Shaping a nanobody against a CS domain-containing protein

A leucine sits in a loop of this CS domain-containing protein, flanked by a serine and a threonine. It offers a binder a greasy side chain to cover, with hydrogen-bonding groups on either side. No experiments lie behind what follows: structures and outcomes alike were computed.

The target sequence: MATTSVKNHVDEQERDSAPGPLGCKYDDSLTELHIQLVVPGIREKSFMKASNTQVFLKSDCTSLSCHIEIIKVNKKVKPPMKTVIDRRFYEVEKFPGEISDVSFRLKKNCCILIIRKKVPQSWANFMSQSGF

The starting nanobody: QVQLQESGGGLVQAGGSLRLSCAASGSTSLIYLMGWYRQAPGKEREFVAAILSDGELVYRDSVKGRFTISRDNAKNTVYLQMNSLKPEDTAVYYCAADLKEGWRYSTYWGQGTQVTVSS

Predicted complex (target, then binder):
Amino acid sequence: MATTSVKNHVDEQERDSAPGPLGCKYDDSLTELHIQLVVPGIREKSFMKASNTQVFLKSDCTSLSCHIEIIKVNKKVKPPMKTVIDRRFYEVEKFPGEISDVSFRLKKNCCILIIRKKVPQSWANFMSQSGF
Amino acid sequence: QVQLQESGGGLVQAGGSLRLSCAASGSTSLIYLMGWYRQAPGKEREFVAAILSDGELVYRDSVKGRFTISRDNAKNTVYLQMNSLKPEDTAVYYCAADLKEGWRYSTYWGQGTQVTVSS
């Protein structure tokens, strides 16, 4: 039996209840902060194969919200059906300084967030005291 | 790897001027930011001024109009011209460089030069 795929926009209540990544690793420079989010199931993108992962990344001047979906394609039905099989949320309510830009890169089992700082300053002391 | 050599610190009376220099050597083609940071006793290191590889200049608000950062590309040297100095500018001034090689980042620091502004 064919099933209807779920099409929804994640509301704030569903977002608050979803799990975060399994772990985070930080790499801090004067101009950028990289946050490596460990999310099992993410496939690295290659020229031969599209990624199985969607990333919804938003920021304001000192905050960041990241929503990651892992998608499975069921090719046993026609047309092929896409299903979100995992949802992960990661948020930073307030960075130590302002952000000028955010982007991401996908690698096997992780999403690397790239955060450009408006003022080039190390955030290492804040990260060791507070964590994100 | 990059090595940074600061010079130009010293003792000056309030209202005076100093010019700091920072010469970079080593893998200087990878530098995408050079700048100045300062640390007063008992305080955290704070940003003062920086110049990016594209020439963009960034200043701490409290030094705008008094301090000017500049670069001599042929010598891989940045300068900090400090005018109208105040006692609150007293600190150890550190030169810093951020290097970018693909997806790898490295930050290098000088050993610091003391600036003391007396009233």
């Amino acid at each position: 039996m064919a099933t209807t795929s779920v099409k929804n926009h994640v509301d704030e209540q569903e977002r608050d209840s979803a799990p975060g990544p399994l772990g985070c690793k930080y790499d801090d420079s004067l101009t950028e902060l990289h946050i490596q989010l460990v999310v099992p199931g993410i496939r690295e993108k290659s020229f031969m194969k599209a990624s199985n992962t969607q990333v919804f990344l938003k920021s304001d001047c000192t905050s960041l919200s990241c929503h990651i979906e892992i998608i499975k394609v069921n090719k046993k039905v026609k047309p092929p059906m896409k299903t979100v099989i995992d949802r992960r949320f990661y948020e930073v309510e307030k960075f130590p300084g302002e952000i000028s830009d955010v982007s991401f890169r996908l690698k096997k089992n992780c999403c690397i967030l790239i955060i450009r700082k408006k003022v080039p300053q190390s955030w290492a002391n804040f990260m060791s005291q507070s964590g994100f | 790897q990059v090595q940074l050599q600061e010079s130009g610190g010293g003792l000056v009376q309030a209202g005076g001027s100093l010019r700091l220099s920072c010469a970079a050597s080593g893998s200087t083609s990878l530098i995408y930011l050079m700048g100045w940071y300062r640390q007063a006793p008992g305080k955290e290191r704070e940003f003062v001024a920086a110049i990016l590889s594209d020439g963009e200049l960034v200043y701490r608000d409290s030094v705008k109009g008094r301090f000017t950062i500049s670069r001599d590309n042929a010598k891989n040297t940045v300068y900090l011209q400090m005018n109208s100095l105040k006692p609150e500018d007293t600190a150890v001034y550190y030169c810093a460089a951020d290097l970018k090689e693909g997806w790898r980042y490295s930050t290098y620091w000088g050993q610091g030069t003391q600036v003391t502004v007396s009233s």

Residues are numbered sequentially along each chain, without an antibody numbering scheme. In the starting model that leucine, target Leu30, lay against binder Tyr37, Asp98, Thr107 and Trp109. Target Pro120, in a second loop, met binder Leu33, Tyr37 and Phe47. Each step made replacements in the current lead, the best nanobody so far.

The first step was Asp98Thr/Tyr105Leu, both in the binding loop CDR3. Asp98 had hydrogen-bonded to target Ser29 and Thr31 and to the backbone of Leu30 and Thr31, while Tyr105 lay against target Ser29 and bonded to Glu32 and His34. The variant was predicted to be a poorer binder than the start. It had no reliable placement on the target, and either set of hydrogen bonds might have been missed.

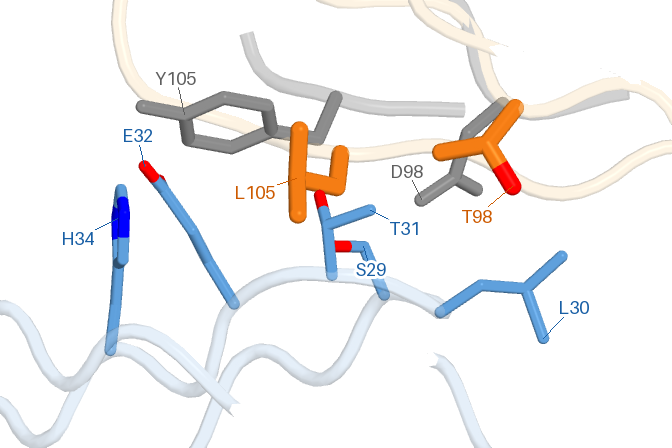
Asp98Thr/Tyr105Leu overlaid on the earlier pose, with old side chains gray, new ones orange and target residues, including Ser29, Thr31 and Glu32, blue. Each close-up shows one of several predicted models, with close polar atoms joined by dashes; some don't hold up in repeat predictions, and the text doesn't count them.

Next came Trp103His/Thr107Ser, also in CDR3. Trp103 had only grazed target His34, and Thr107 had rested on target Leu30. Predicted association was favored over the start, making this the current lead. His103 packed against target Arg105 and hydrogen-bonded to it, while Ser107 just brushed the leucine's loop. A histidine ring nitrogen can accept a hydrogen bond from arginine, a plausible source of the gain, though the two replacements came together.

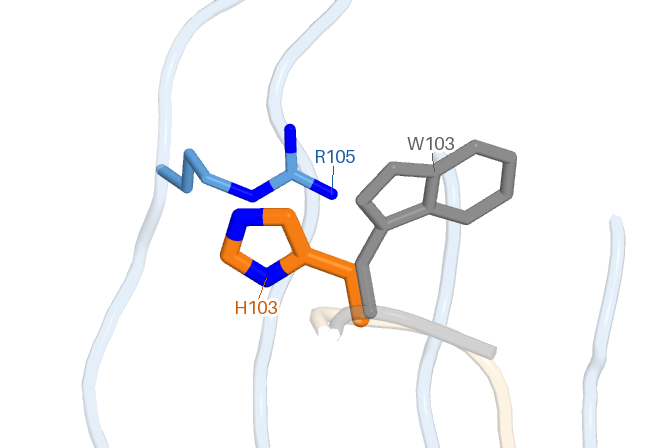
Trp103His beside target Arg105.

His103Pro/Ser107Arg then changed both the partner of target Arg105 and the serine skimming target Ser29 and Leu30. In the prediction, this seemed to hurt badly, and no clear binding mode emerged. Proline cannot supply histidine's hydrogen bond, and arginine may have crowded the loop.

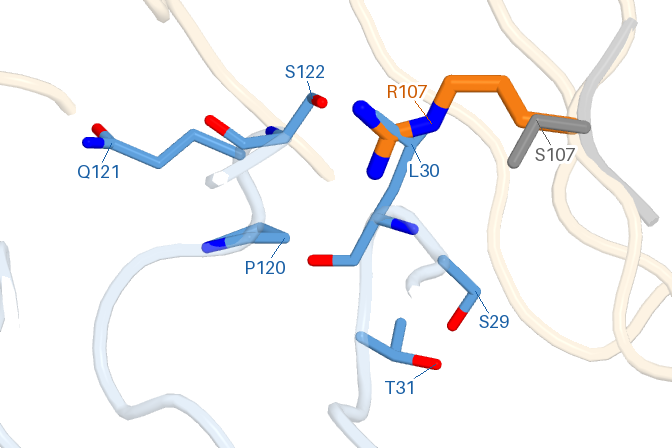
Ser107Arg overlaid on the earlier pose near target Leu30, Pro120 and Gln121.

Leu33Val shortened a CDR1 residue that lay against target Thr31 and Pro120. The computed effect on binding was strongly negative. The complex became uncertain with the loss of a single carbon, suggesting that leucine's reach was needed to span the two target loops.

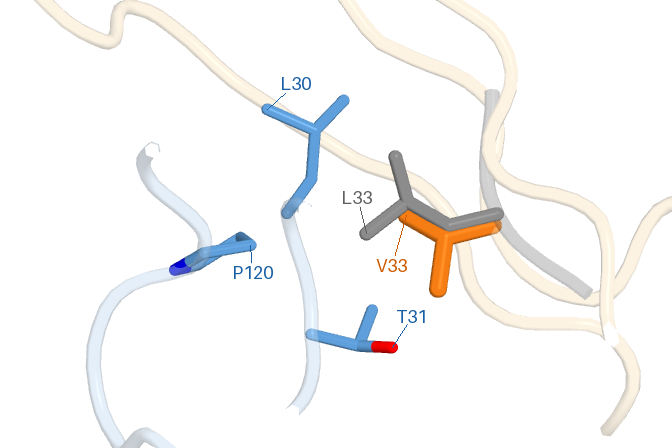
Leu33Val overlaid on the earlier pose near target Thr31 and Pro120.

Ala50Asp/Tyr105Thr altered a CDR2 alanine at the edge of target Pro120 and the tyrosine covering target Ser29, Glu32 and His34. The result was expected to bind far more poorly than the current lead. It could not be placed reliably. A charge beside the nonpolar proline could be costly, as could threonine's smaller surface.

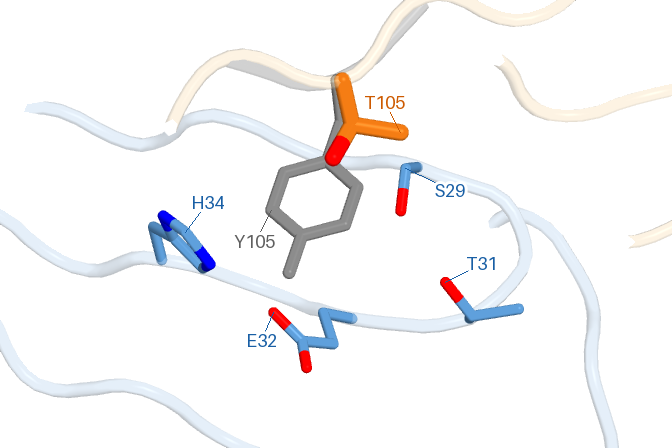
Tyr105Thr overlaid on the earlier pose near target Ser29, Glu32 and His34.

Tyr105His/Ser107Trp replaced the same tyrosine, with its hydrogen bond to target Glu32, and the serine next to target Leu30. Modelled association was heavily disfavored relative to the current lead. No dependable structure showed why, though tryptophan may have been too bulky for the serine's place.

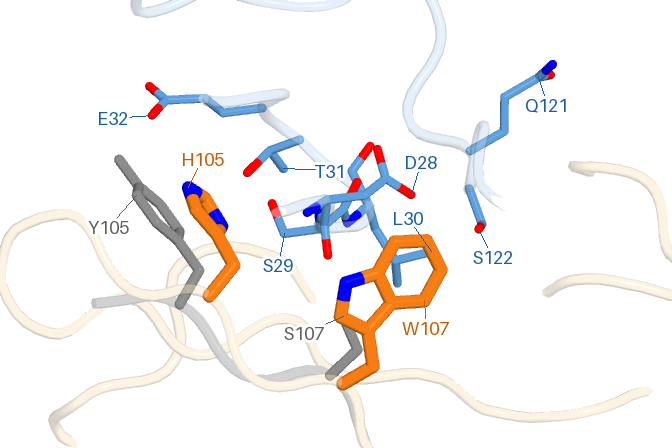
Tyr105His/Ser107Trp overlaid on the earlier pose near target Ser29, Leu30 and Glu32.

Ala97Phe/Asp98Thr paired a CDR3 alanine that had no lasting target contact with the aspartate bonded to the leucine's loop. The change seemed to hurt predicted binding greatly, leaving the nanobody's position unresolved. Threonine probably could not reproduce the carboxylate's bonds, and phenylalanine may have disturbed the nanobody's own packing.

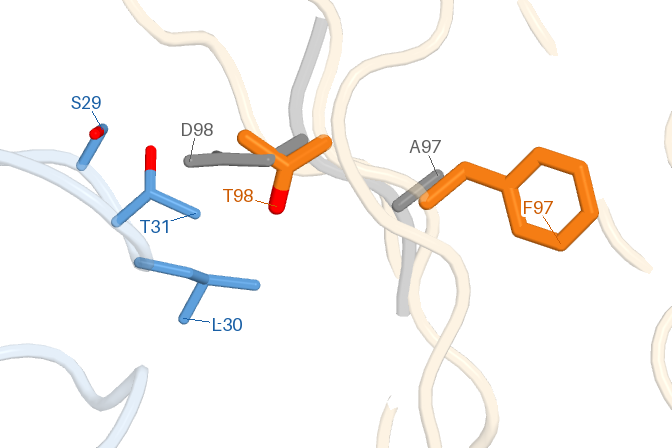
Ala97Phe/Asp98Thr overlaid on the earlier pose near target Ser29, Leu30 and Thr31.

Ala96Met/His103Trp enlarged a CDR3 alanine that grazed target Leu30 and returned the partner of target Arg105 to tryptophan. The predicted effect was sharply negative, with no convincing complex. Losing the histidine's bond may have mattered, but so may crowding by methionine.

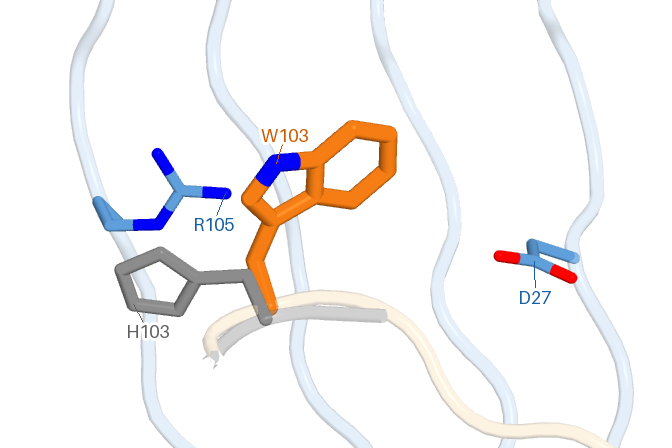
His103Trp overlaid on the earlier pose near target Asp27 and Arg105.

Asp98Pro/Ser107Ile changed two residues facing the leucine's loop, one hydrogen-bonded to it and one in light contact. This was likely a much poorer binder than the current lead, according to the model, which found no settled arrangement. Proline has no hydrogen-bonding side chain and might also have bent CDR3.

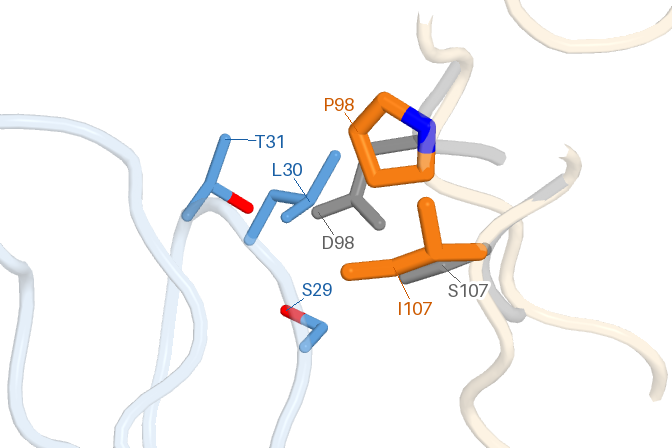
Asp98Pro/Ser107Ile overlaid on the earlier pose near target Ser29, Leu30 and Thr31.

Asp98Glu added one carbon to the side chain that held target Ser29, Leu30 and Thr31. Predicted association was strongly favored, and the variant became the current lead. Glu98 kept the aspartate's hydrogen bonds and now packed on Ser29 and Leu30, where aspartate had packed on Leu30 and Thr31. Binder Arg45 also gained a backbone hydrogen bond with target Gln121. The longer arm may have let the carboxylate hold the loop while the framework settled more comfortably.

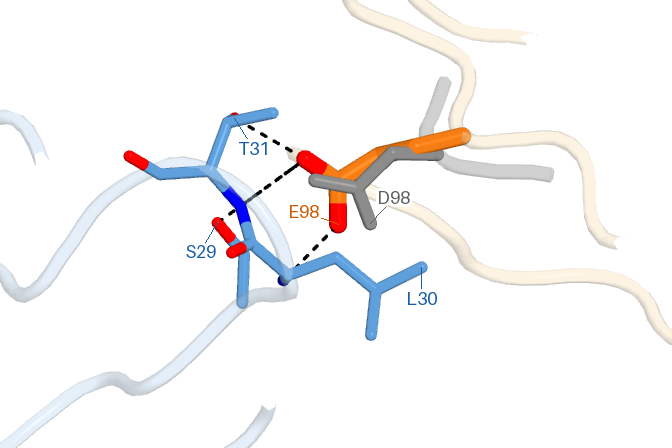
Asp98Glu beside target Ser29, Leu30 and Thr31.

Glu98Gly/Tyr105Phe removed that loop-binding side chain along with the tyrosine hydroxyl near target Glu32. The change seemed to hurt severely in the model. Gly98 made no lasting contact, although Phe105 still covered target Ser29, Glu32 and His34. Binder Ser107 settled onto target Leu30, but binder Leu33 left target Thr31 and the Arg45 bond vanished. The missing carboxylate looked the likelier cause.

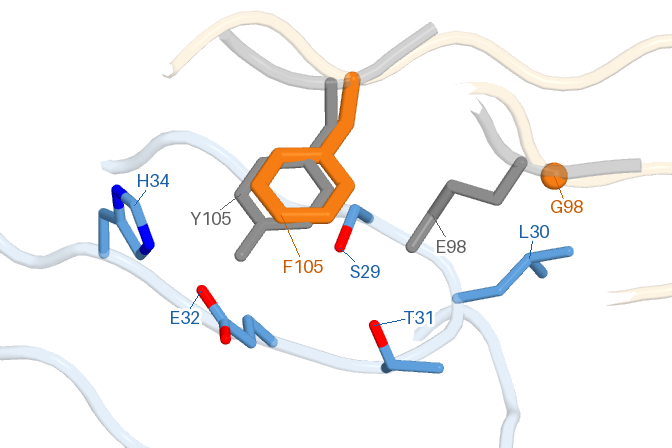
Glu98Gly/Tyr105Phe beside target Ser29, Leu30, Thr31, Glu32 and His34.

Glu98Val put a branched hydrocarbon in place of the acid bonded to target Ser29 and Thr31. Its effect on computed binding was strongly negative, and the nanobody had no trustworthy placement. As a lone replacement, it suggested that a nonpolar group near target Leu30 could not substitute for glutamate's reach and hydrogen bonds.

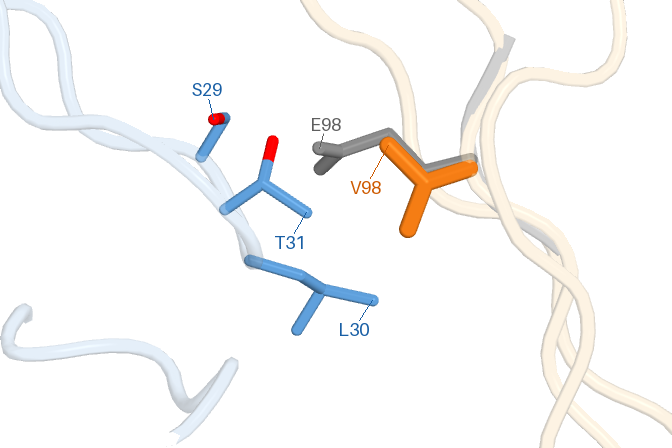
Glu98Val overlaid on the earlier pose near target Ser29, Leu30 and Thr31.

Tyr105Phe, now alone, took the hydroxyl from the ring lying on target Ser29, Glu32 and His34. Binding was predicted to be about level with the current lead, which stayed. Phe105 still touched Ser29 and Glu32 without the hydrogen bond. That bond thus appeared dispensable, pointing to glycine as the trouble in the earlier pair.

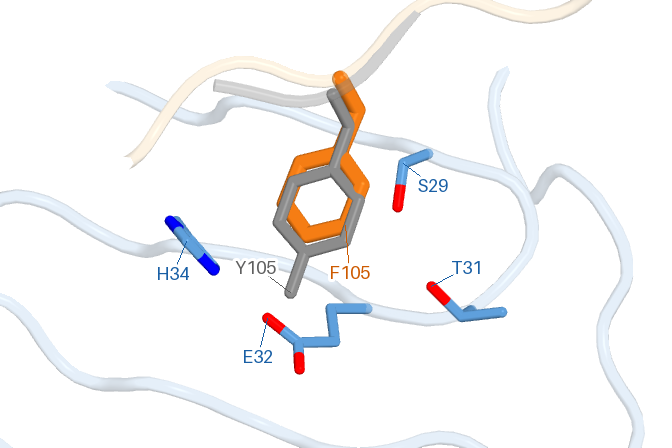
Tyr105Phe beside target Ser29, Glu32 and His34.

Val58Met/Tyr105Ile changed the same tyrosine and a CDR2 valine that skimmed target Lys118 and Pro120. Modelled association was on par with the current lead, and neither replacement was kept. Met58 rested on Pro120, Ile105 met target Ser29 and Glu32, and binder Lys100 formed a salt bridge with Glu32. An aromatic ring seemed unnecessary at 105, although the new contacts brought no net gain.

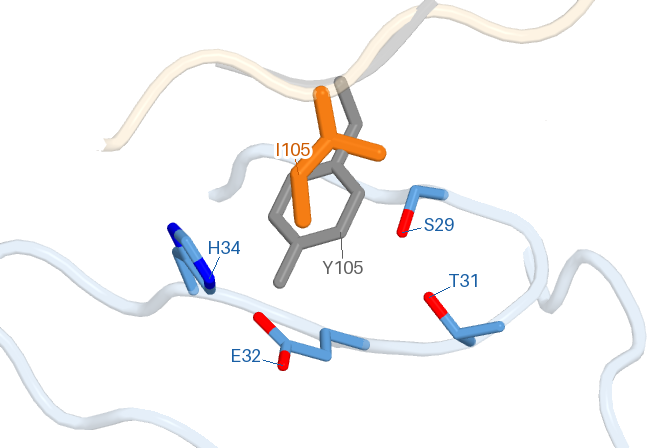
Tyr105Ile beside target Ser29, Glu32 and His34.

Leu52Tyr/Tyr105Leu replaced a CDR2 leucine with no regular target contact and, again, the tyrosine bonded to target Glu32. The change seemed to help predicted binding, and both replacements entered the current lead. Tyr52 lay against target Thr31 and Arg116, and Leu105 against target Ser29 and Glu32. Salt bridges joined binder Glu56 to Arg116 and binder Lys100 to Glu32, while binder Glu98 added packing on Thr31. The broader interface may explain the gain, though neither replacement was tried alone. Leucine's acceptance here also cast suspicion on Asp98Thr in the first step.

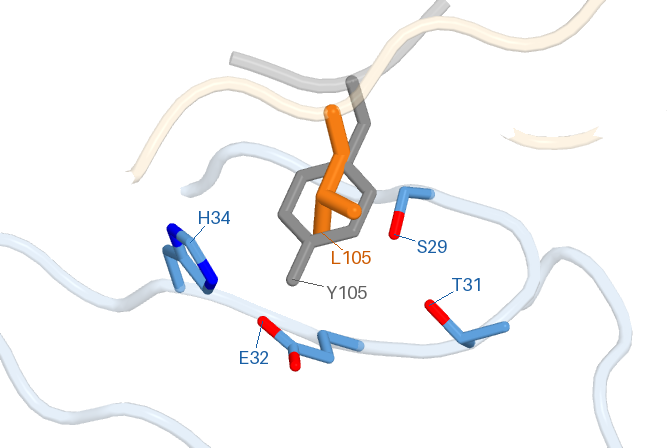
Tyr105Leu beside target Ser29, Glu32 and His34.

Ala96Leu/Leu105Glu altered the alanine bordering target Leu30 and the new leucine on target Ser29 and Glu32. The predicted effect was heavily negative, with no well-defined complex. Glutamate may have been repelled by Glu32, and a larger residue at 96 may not have fitted.

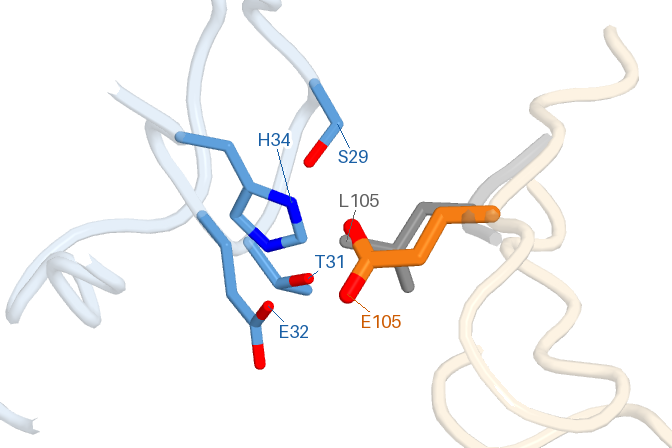
Leu105Glu overlaid on the earlier pose near target Ser29, Glu32 and His34.

The best design overall carried Leu52Tyr/Asp98Glu/Trp103His/Tyr105Leu/Thr107Ser and was predicted to bind far better than the start, with a confidently modelled interface.

Its sequence: QVQLQESGGGLVQAGGSLRLSCAASGSTSLIYLMGWYRQAPGKEREFVAAIYSDGELVYRDSVKGRFTISRDNAKNTVYLQMNSLKPEDTAVYYCAAELKEGHRLSSYWGQGTQVTVSS

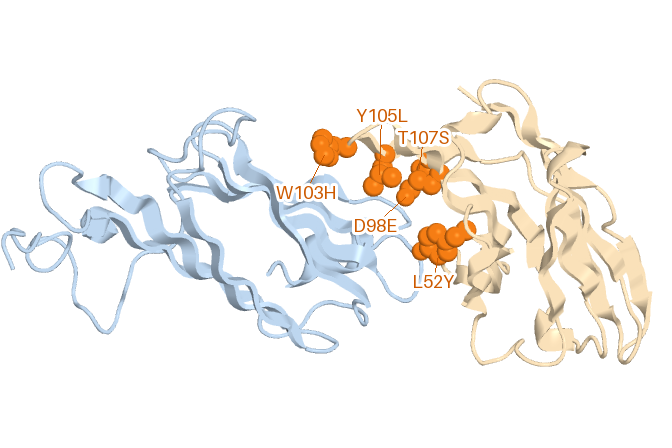
The final complex, with the target pale blue, the binder pale orange and side chains that differ from the start as orange spheres.

The predictions favor a binder that holds the target's Ser29 to Thr31 loop with a carboxylate at position 98, preferably glutamate. Around it, they favor hydrophobic cover for target Leu30 and Pro120 from binder Leu33, Tyr37, Phe47 and Trp109. On the target's strands, the preferred design sets binder His103 against Arg105, Tyr52 and Glu56 against Arg116, and Lys100 against Glu32, though their separate contributions are unknown. Binder position 105 appears to accept a range of sizeable aromatic or aliphatic side chains and needs no hydrogen bond.

The clearest things to avoid in the binder are losing the acid at 98 and shortening Leu33. More tentatively, since these came only in pairs, the predictions argue against bulk at 96, 97 or 107, giving up the histidine at 103, and placing an acid at 50 or 105.